The target is a CsoR family transcriptional regulator from Bacillota, possibly a single domain of it: MEHMNHDMHKHTHRENQEIIDLINRLNRLEGQVRGIKTMVESDVYCDDILIQVAAVKSALDAFASQLFAQHIKTCVVRDIQAGKAEIVDELMTTVKRLTR

The starting design is a helical minibinder of 82 residues: MSERERERLYREYRRRLEAHREEYAARLDGADDPRERRRIKLEMLDGFAELATAHARRVGMDQLALAKLEALEFFLEEVFAR

Predicted structure:
């Protein structure tokens, strides 16, 4: 019997600090994107704008990596404790999909 | 198997994980093409899985999931922490 959860999304077992860290990364990303917008509006040299675009891409990759690493820790604790050894193979499949 | 032998085999497993990661880090440093870099990363992960399986064959297949998890952590440190 499914437990009634009013949230439309699946929940993970992340600690509050891990959530705060992810949000802080996203807040920095928002600022970086706004900075790029300002540079375009101010007619900054294209080369300087492209350097900042590369930095945003790198920061977004770092965010995705951190989010995924936290997901692995959550899955490992829950499913190994439940004896579900096959979940590690599923994790490896997911990692392959996310590897760029 | 004695606890001492199990510990020796575990230290050997960690050494093999480290060596495997170092080899692939060097290959990644020498590759600029994104598709080649992805192929190298996926090859590295497959090799980590093979090392975990080989370790489990030596210490007991009930240790396979834990061995694979440790190998995955080595992979993530190389690919995602950099």
């Amino acid at each position: 019997m499914e437990h009634m959860n009013h949230d439309m999304h699946k929940h993970t077992h992340r600690e509050n600090q891990e959530i705060i860290d992810l949000i802080n990364r996203l807040n920095r990303l928002e600022g970086q994107v706004r900075g790029i917008k300002t540079m375009v509006e101010s007619d900054v040299y294209c080369d300087d704008i492209l350097i900042q675009v590369a930095a945003v891409k790198s920061a977004l990759d770092a965010f995705a990596s951190q989010l995924f690493a936290q997901h692995i820790k959550t899955c490992v604790v829950r499913d190994i404790q439940a004896g579900k050894a096959e979940i590690v193979d599923e994790l490896m499949t997911t990692v392959k999909r996310l590897t760029r | 198997m004695s606890e001492r032998e199990r510990e020796r085999l575990y230290r050997e497993y960690r050494r093999r994980l480290e060596a495997h990661r170092e080899e692939y880090a060097a290959r990644l440093d020498g590759a600029d093409d994104p598709r080649e870099r992805r192929r190298i990363k996926l090859e590295m992960l497959d090799g980590f899985a093979e090392l975990a399986t080989a370790h489990a064959r030596r210490v007991g297949m009930d240790q396979l999931a834990l061995a694979k998890l440790e190998a995955l952590e080595f992979f993530l440190e190389e690919v995602f922490a950099r």

The site is a largely helical, hydrophobic surface that includes the target's Phe68, Ile72, Val76, Ile80, Val88, Met92 and Val95, with the charged Asp89 and Lys96 alongside. The binder's third helix lies along it, while its second helix meets the target's Lys96 and terminal Thr99 and Arg100. All structures and binding effects here are computed, not measured. Each step makes substitutions in the best binder so far, the incumbent, and is compared with it.

## Step 1: Asp46

The binder's Asp46, in the second helix, forms a salt bridge with the target's Lys96. Does Asp46→Gln enhance predicted binding?

Result: No, it reduces it, and the starting design stays. The variant has no reliable pose to inspect, but glutamine is neutral, so losing the charge pair is the likely cost.

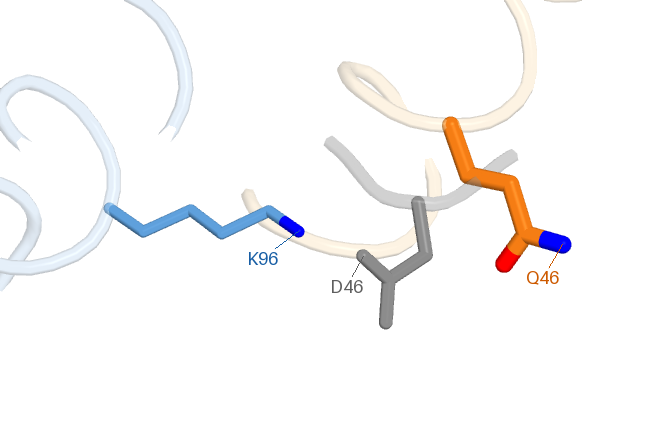
Asp46→Gln beside the target's Lys96, with the old side chain gray, the new one orange and target residues blue. These views use one predicted model apiece and draw its polar contacts as dashes; the text follows the consensus of the predictions, so the two can differ.

## Step 2: Leu66

The binder's Leu66, in the third helix, rests against the target's Ile80. Would you expect Leu66→Trp to help the binder engage?

Result: Yes, it should help, and this variant becomes the incumbent. Tryptophan keeps the target's Ile80 and reaches its Val77 and Gln81, while the binder's Leu72 picks up the target's Leu91. The broad ring probably covers surface that leucine leaves exposed.

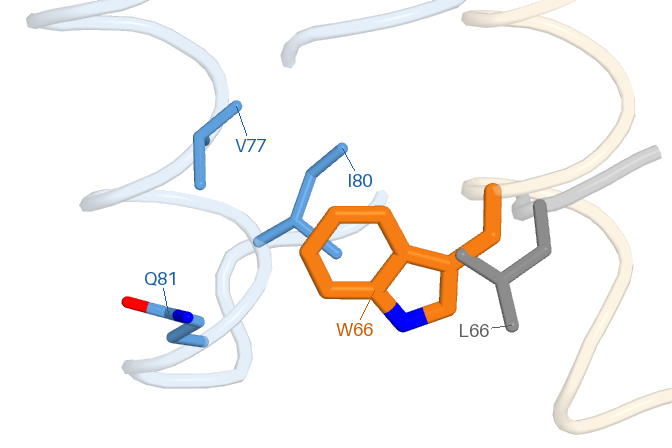
Leu66→Trp with the target's Val77, Ile80 and Gln81.

## Step 3: Leu42, Leu45, Lys68 and Leu69

The binder's Leu42 and Leu45 lie against the target's Lys96, with Leu42 also touching Thr99. Its Lys68 contacts the target's Val88 and Met92 and pairs with Asp89, and its Leu69 meets the target's Ile72, Val76 and Ile80. Is Leu42→Glu + Leu45→Met + Lys68→Ala + Leu69→Ile expected to increase affinity?

Result: No; a large decrease is expected, and no dependable pose emerges. The set removes a salt bridge and puts charge in place of hydrophobic packing. Either could hurt, but no single substitution can be blamed.

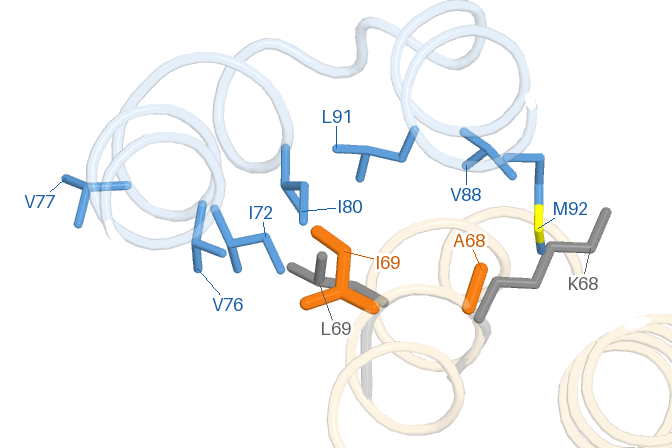
Leu69→Ile and Lys68→Ala near the target's Ile72, Val76, Ile80, Val88 and Met92.

## Step 4: Trp66

The binder's Trp66 covers the target's Val77, Ile80 and Gln81. Is the Trp66→Gly variant predicted to bind more tightly or more loosely than the incumbent?

Result: More loosely, so tryptophan stays. Glycine makes no lasting contact, and the binder's neighbouring Ala65 loses the target's Ile80. Taken with leucine, this suggests that the position rewards a large hydrophobic surface. Glycine may also loosen the helix.

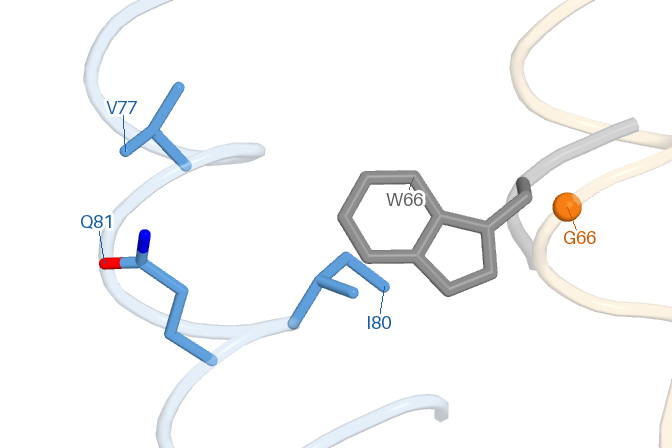
Trp66→Gly with the target's Val77, Ile80 and Gln81.

## Step 5: Glu73

The binder's Glu73, in the third helix, only grazes the target's Ile72. Should we expect Glu73→Asp to keep, gain or lose binding?

Result: It is likely to keep it, and the incumbent stands. The shorter aspartate has no persistent target contact, while the binder's Phe80 gains the target's Leu98. The glancing contact apparently contributes little.

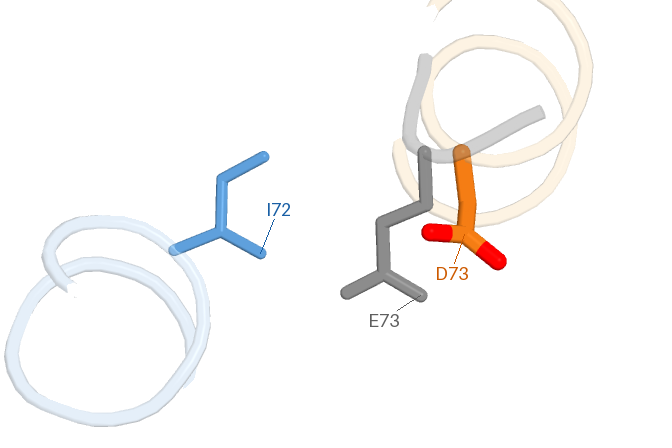
Glu73→Asp beside the target's Ile72.

## Step 6: Ala65

The binder's Ala65, in the third helix, sits against the target's Ile80 and Ala85. Does Ala65→Val enhance predicted binding?

Result: No, it reduces it sharply, leaving no trustworthy pose. Alanine stays. Its methyl group probably fills the available space, so that branched valine would hold the helices apart. Valine is also less comfortable in a helix.

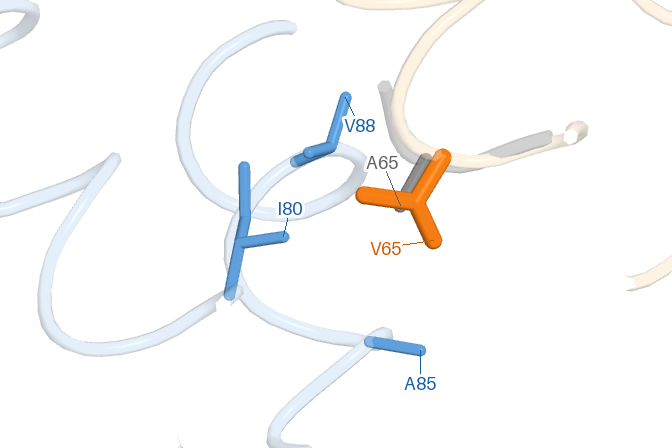
Ala65→Val with the target's Ile80, Ala85 and Val88.

## Step 7: Arg38, Ala65, Lys68 and Leu76

The binder's Arg38 hydrogen-bonds to the target's Thr99 backbone and touches Arg100, and its Leu76 meets the target's Phe68 and Val95. Its Ala65 faces the target's Ile80 and Ala85, and its Lys68 pairs with the target's Asp89. Would you expect Arg38→Ser + Ala65→Met + Lys68→Leu + Leu76→Phe to help engagement?

Result: No, it should hinder engagement badly, and the variant is dropped. Its placement is uncertain. Crowding at position 65 would fit the valine result, but the lost salt bridge and shortened residue 38 are also candidates.

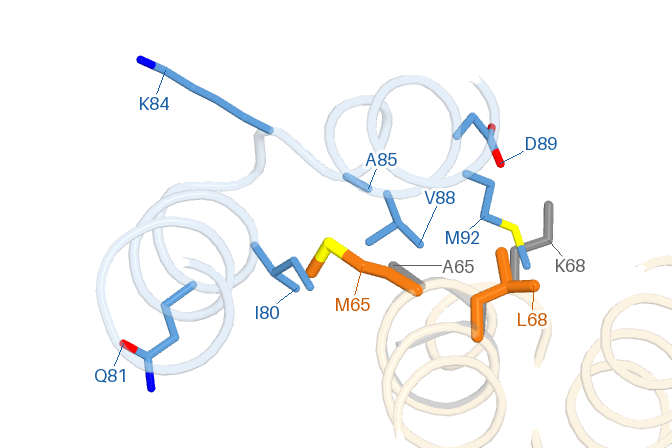
Ala65→Met and Lys68→Leu, laid onto the earlier design's pose, near the target's Ile80, Ala85, Val88, Asp89 and Met92.

## Step 8: Lys41, Ala65, Trp66 and Leu69

The binder's Lys41 touches the target's Thr99 and hydrogen-bonds to the Arg100 backbone. Its Ala65, Trp66 and Leu69 cluster around the target's Ile80. Is Lys41→Trp + Ala65→Leu + Trp66→Tyr + Leu69→Phe expected to increase affinity?

Result: No; a steep decrease is expected, with no credible pose, so the incumbent holds. Enlarging both 65 and 69 may overfill a snug patch, though their effects cannot be separated from the others.

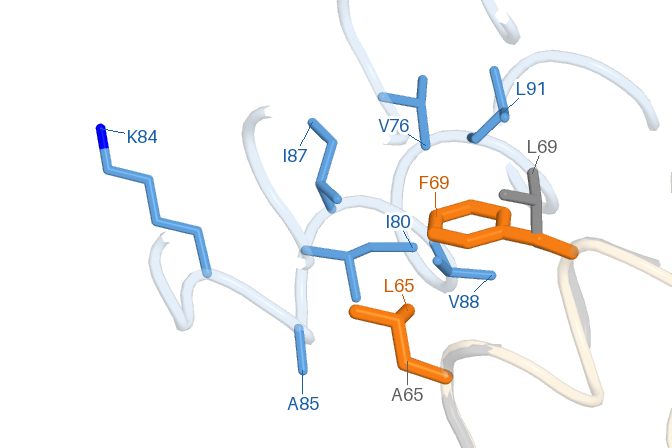
Leu69→Phe and Ala65→Leu, laid onto the earlier design's pose, near the target's Val76, Ile80, Ala85, Val88 and Leu91.

## Step 9: Leu42, Ala65, Leu69 and Phe75

The binder's Leu42 contacts the target's Lys96 and Thr99, its Ala65 and Leu69 share the target's Ile80, and its Phe75 leans on the target's Val95. Is Leu42→Pro + Ala65→Ile + Leu69→Pro + Phe75→Tyr predicted to be a tighter or a looser binder?

Result: Far looser, and it is discarded. No convincing pose is found. Proline lacks the backbone NH that a helix needs, so both binding helices may be disrupted, and position 65 again receives a branched side chain.

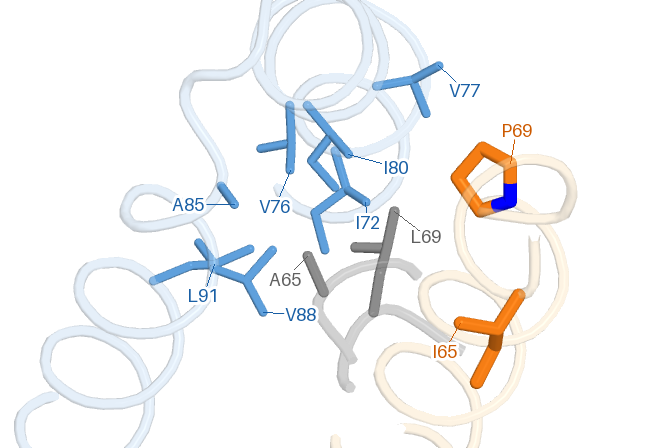
Leu69→Pro and Ala65→Ile, laid onto the earlier design's pose, near the target's Ile72, Val76, Ile80, Ala85 and Val88.

## Step 10: Lys41, Ala65, Leu69 and Glu73

The binder's Lys41 holds the target's Arg100 backbone, its Ala65 and Leu69 meet the hydrophobic patch around the target's Ile80, and its Glu73 brushes the target's Ile72. Will Lys41→His + Ala65→Ser + Leu69→Tyr + Glu73→His keep, gain or lose predicted binding?

Result: It is likely to lose a great deal, and the incumbent remains. The pose is unresolved. Serine is small, so bulk at 65 is an unlikely explanation. Hydroxyl groups facing a nonpolar surface may be costly, but no substitution is tested alone here.

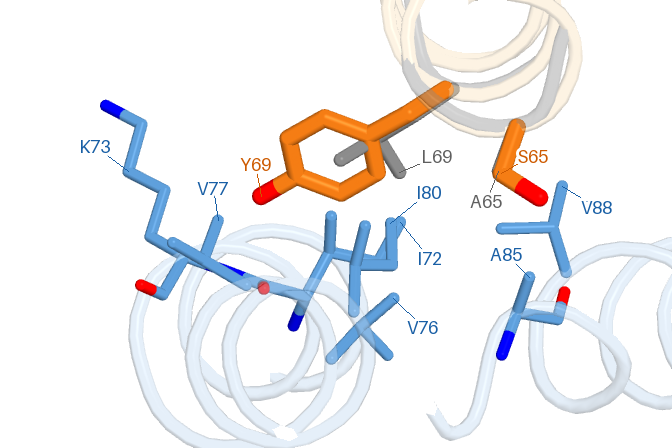
Leu69→Tyr and Ala65→Ser, laid onto the earlier design's pose, near the target's Ile72, Val76, Ile80, Ala85 and Val88.

## Step 11: Lys41, Lys68, Phe75 and Arg82

The binder's Lys41, Lys68 and Phe75 engage the target's Arg100, Asp89 and Val95 respectively. Its terminal Arg82 makes no stable contact. Does Lys41→Arg + Lys68→Asn + Phe75→Asn + Arg82→Met enhance predicted binding?

Result: No, it reduces it greatly, and the set is dropped. There is no reliable pose to read. The asparagines remove a positive charge and a hydrophobic ring, which are plausible but unproven causes.

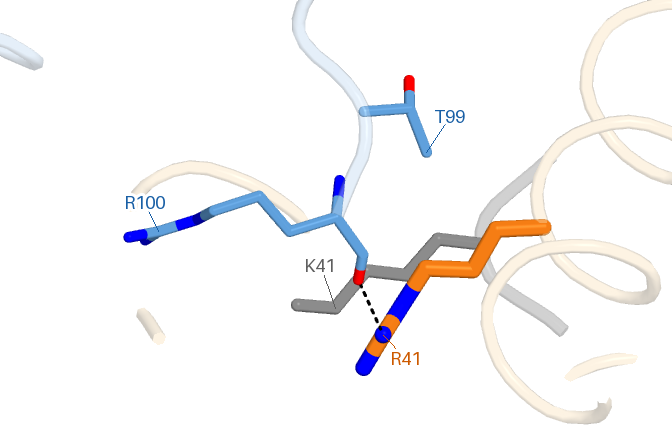
Lys41→Arg with the target's Thr99 and Arg100.

## Step 12: Arg82

The binder's Arg82 ends the closing loop and has no regular partner on the target. Would you expect Arg82→Trp to help engagement?

Result: No, predicted engagement seems unaffected, and arginine stays. Tryptophan does reach the target's Ala69, but a small contact from a presumably mobile chain end may be worth little.

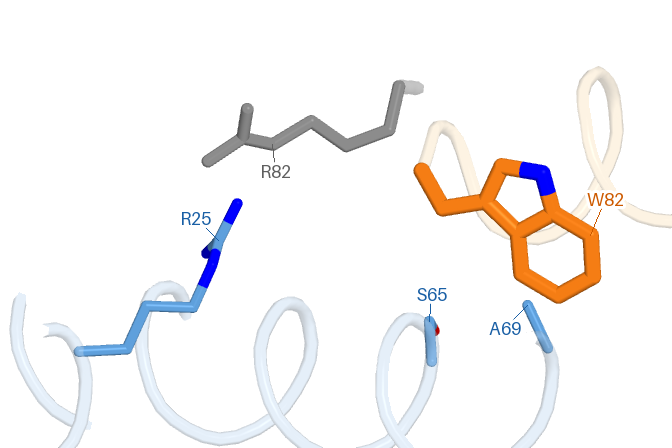
Arg82→Trp with the target's Arg25, Ser65 and Ala69.

## Step 13: Leu76

The binder's Leu76, late in the third helix, contacts the target's Phe68 and Val95. Is Leu76→Met expected to increase affinity?

Result: Yes, a large increase is expected, and this is the new incumbent. Methionine keeps the same partners. The binder's Leu72 gains the target's Phe68 and its Phe80 gains the target's Leu98, while its Leu69 loses the target's Ile80. A side chain without leucine's forked tip may let the helix settle better, though the contacts hardly explain so large a gain.

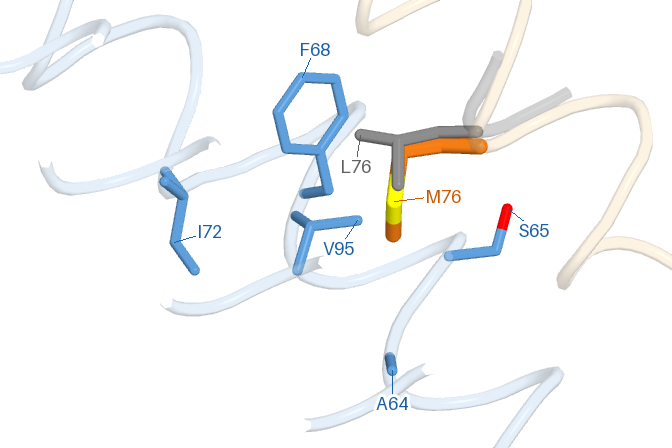
Leu76→Met with the target's Ala64, Ser65, Phe68, Ile72 and Val95.

## Step 14: Gly30, Phe48, Leu72 and Met76

The binder's Gly30, in the first helix, and Phe48, in the second, make no lasting target contact. Its Leu72 touches the target's Phe68, Leu91, Met92 and Val95, and its Met76 the target's Phe68 and Val95. Is Gly30→Ala + Phe48→Leu + Leu72→Ile + Met76→Ile predicted to bind more tightly or more loosely?

Result: More tightly, and all four substitutions are carried forward. The binder's Ile72 retains only the target's Leu91 and Met92, while its Ile76 adds the target's Ser65. Its Arg38 gains a hydrogen bond to the target's Lys96 backbone and packing against Thr99, and its Leu69 recovers the target's Ile80.

Ala30 and Leu48 remain clear of the target, but could help by steadying the fold, since alanine favors a helix more than glycine does. The credit belongs to the set.

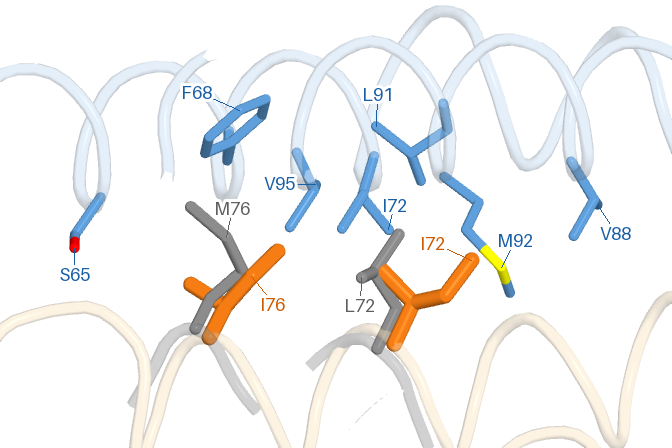
Leu72→Ile and Met76→Ile with the target's Ser65, Phe68, Leu91, Met92 and Val95.

## Step 15: Lys68

The binder's Lys68 now lies against the target's Val88 and forms a salt bridge with Asp89. Should we expect Lys68→Leu to keep, gain or lose binding?

Result: It is likely to lose heavily, so lysine stays. Leucine preserves the packing but cannot pair with the acid, and the binder's distant Phe80 loses the target's Asp61 and Ala64. This points to the charge as important, consistent with the earlier sets that placed neutral residues here.

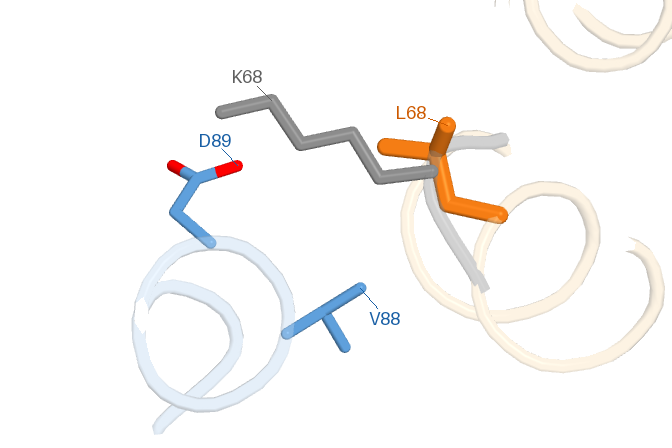
Lys68→Leu with the target's Val88 and Asp89.

## Step 16: Phe75

The binder's Phe75, in the third helix, rests on the target's Val95. Does Phe75→Tyr enhance predicted binding?

Result: No, it reduces it severely, and phenylalanine stays. Tyrosine keeps that contact and even hydrogen-bonds to the target's Thr99. However, the binder's Ile76 loses the target's Val95, and its Phe80 loses the target's Asp61 and Ala64. Accommodating the polar hydroxyl may shift this end of the helix, costing more than the new bond returns.

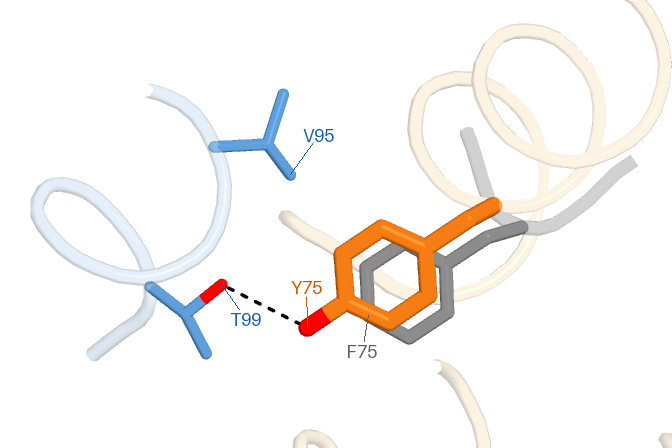
Phe75→Tyr with the target's Val95 and Thr99.

## Step 17: Ile76

The binder's Ile76 contacts the target's Ser65, Phe68 and Val95. Would you expect Ile76→Phe to help engagement?

Result: No, it should hinder it, so isoleucine stays. The ring has the same partners, but the target's Phe68 gains contact with the binder's Ile72 and loses the binder's Phe80. Shape probably matters more than added bulk here, with the rigid ring disturbing its neighbours' fit.

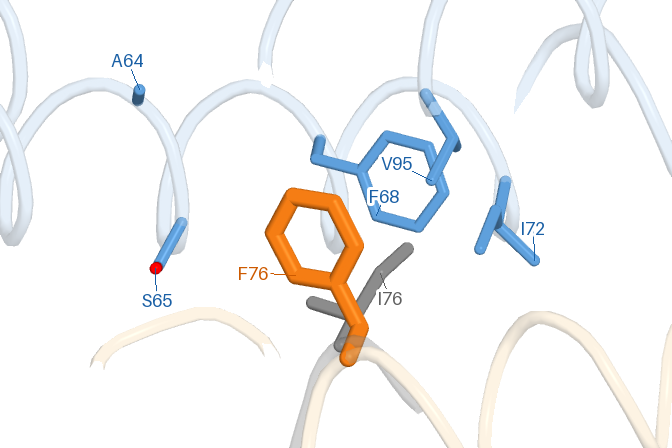
Ile76→Phe with the target's Ala64, Ser65, Phe68, Ile72 and Val95.

## The final design

The best design overall comes from step 14 and carries Gly30→Ala + Phe48→Leu + Leu66→Trp + Leu72→Ile + Leu76→Ile. It is predicted to bind far better than the start, with a confidently modelled interface.

Its sequence is: MSERERERLYREYRRRLEAHREEYAARLDAADDPRERRRIKLEMLDGLAELATAHARRVGMDQLAWAKLEAIEFFIEEVFAR

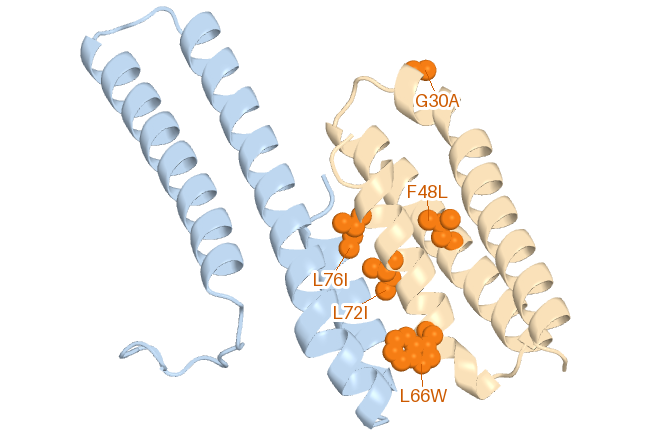
The final complex, with the target pale blue, the binder pale orange and side chains that differ from the start as orange spheres.

## What the target wants

The predictions favor a closely fitted hydrophobic face on the binder's third helix. Around the target's Ile80, they favor small alanine at binder position 65 and broad tryptophan at 66. Against the target's Phe68 and Val95, binder position 76 does well with methionine, or with isoleucine in the final combination, and position 75 prefers a ring without a hydroxyl. The binder's Leu69, Ile72 and Phe80 complete this face, and its Leu42 and Leu45 pack against the target's Lys96, though none is tested alone.

The predictions also favor complementary charges: binder Lys68 for the target's Asp89, and binder Asp46 for the target's Lys96. The binder's Arg38 and Lys41 supply hydrogen bonds to the backbone near the target's end, while positions 73 and 82 tolerate the single substitutions tried.

The changes to avoid, by these predictions, are neutralizing either salt bridge, enlarging 65, stripping the side chain from 66, adding a hydroxyl at 75, placing phenylalanine at 76 and, probably, putting proline in the binding helices. A new contact is no guarantee of better predicted binding, especially when the surrounding packing is lost.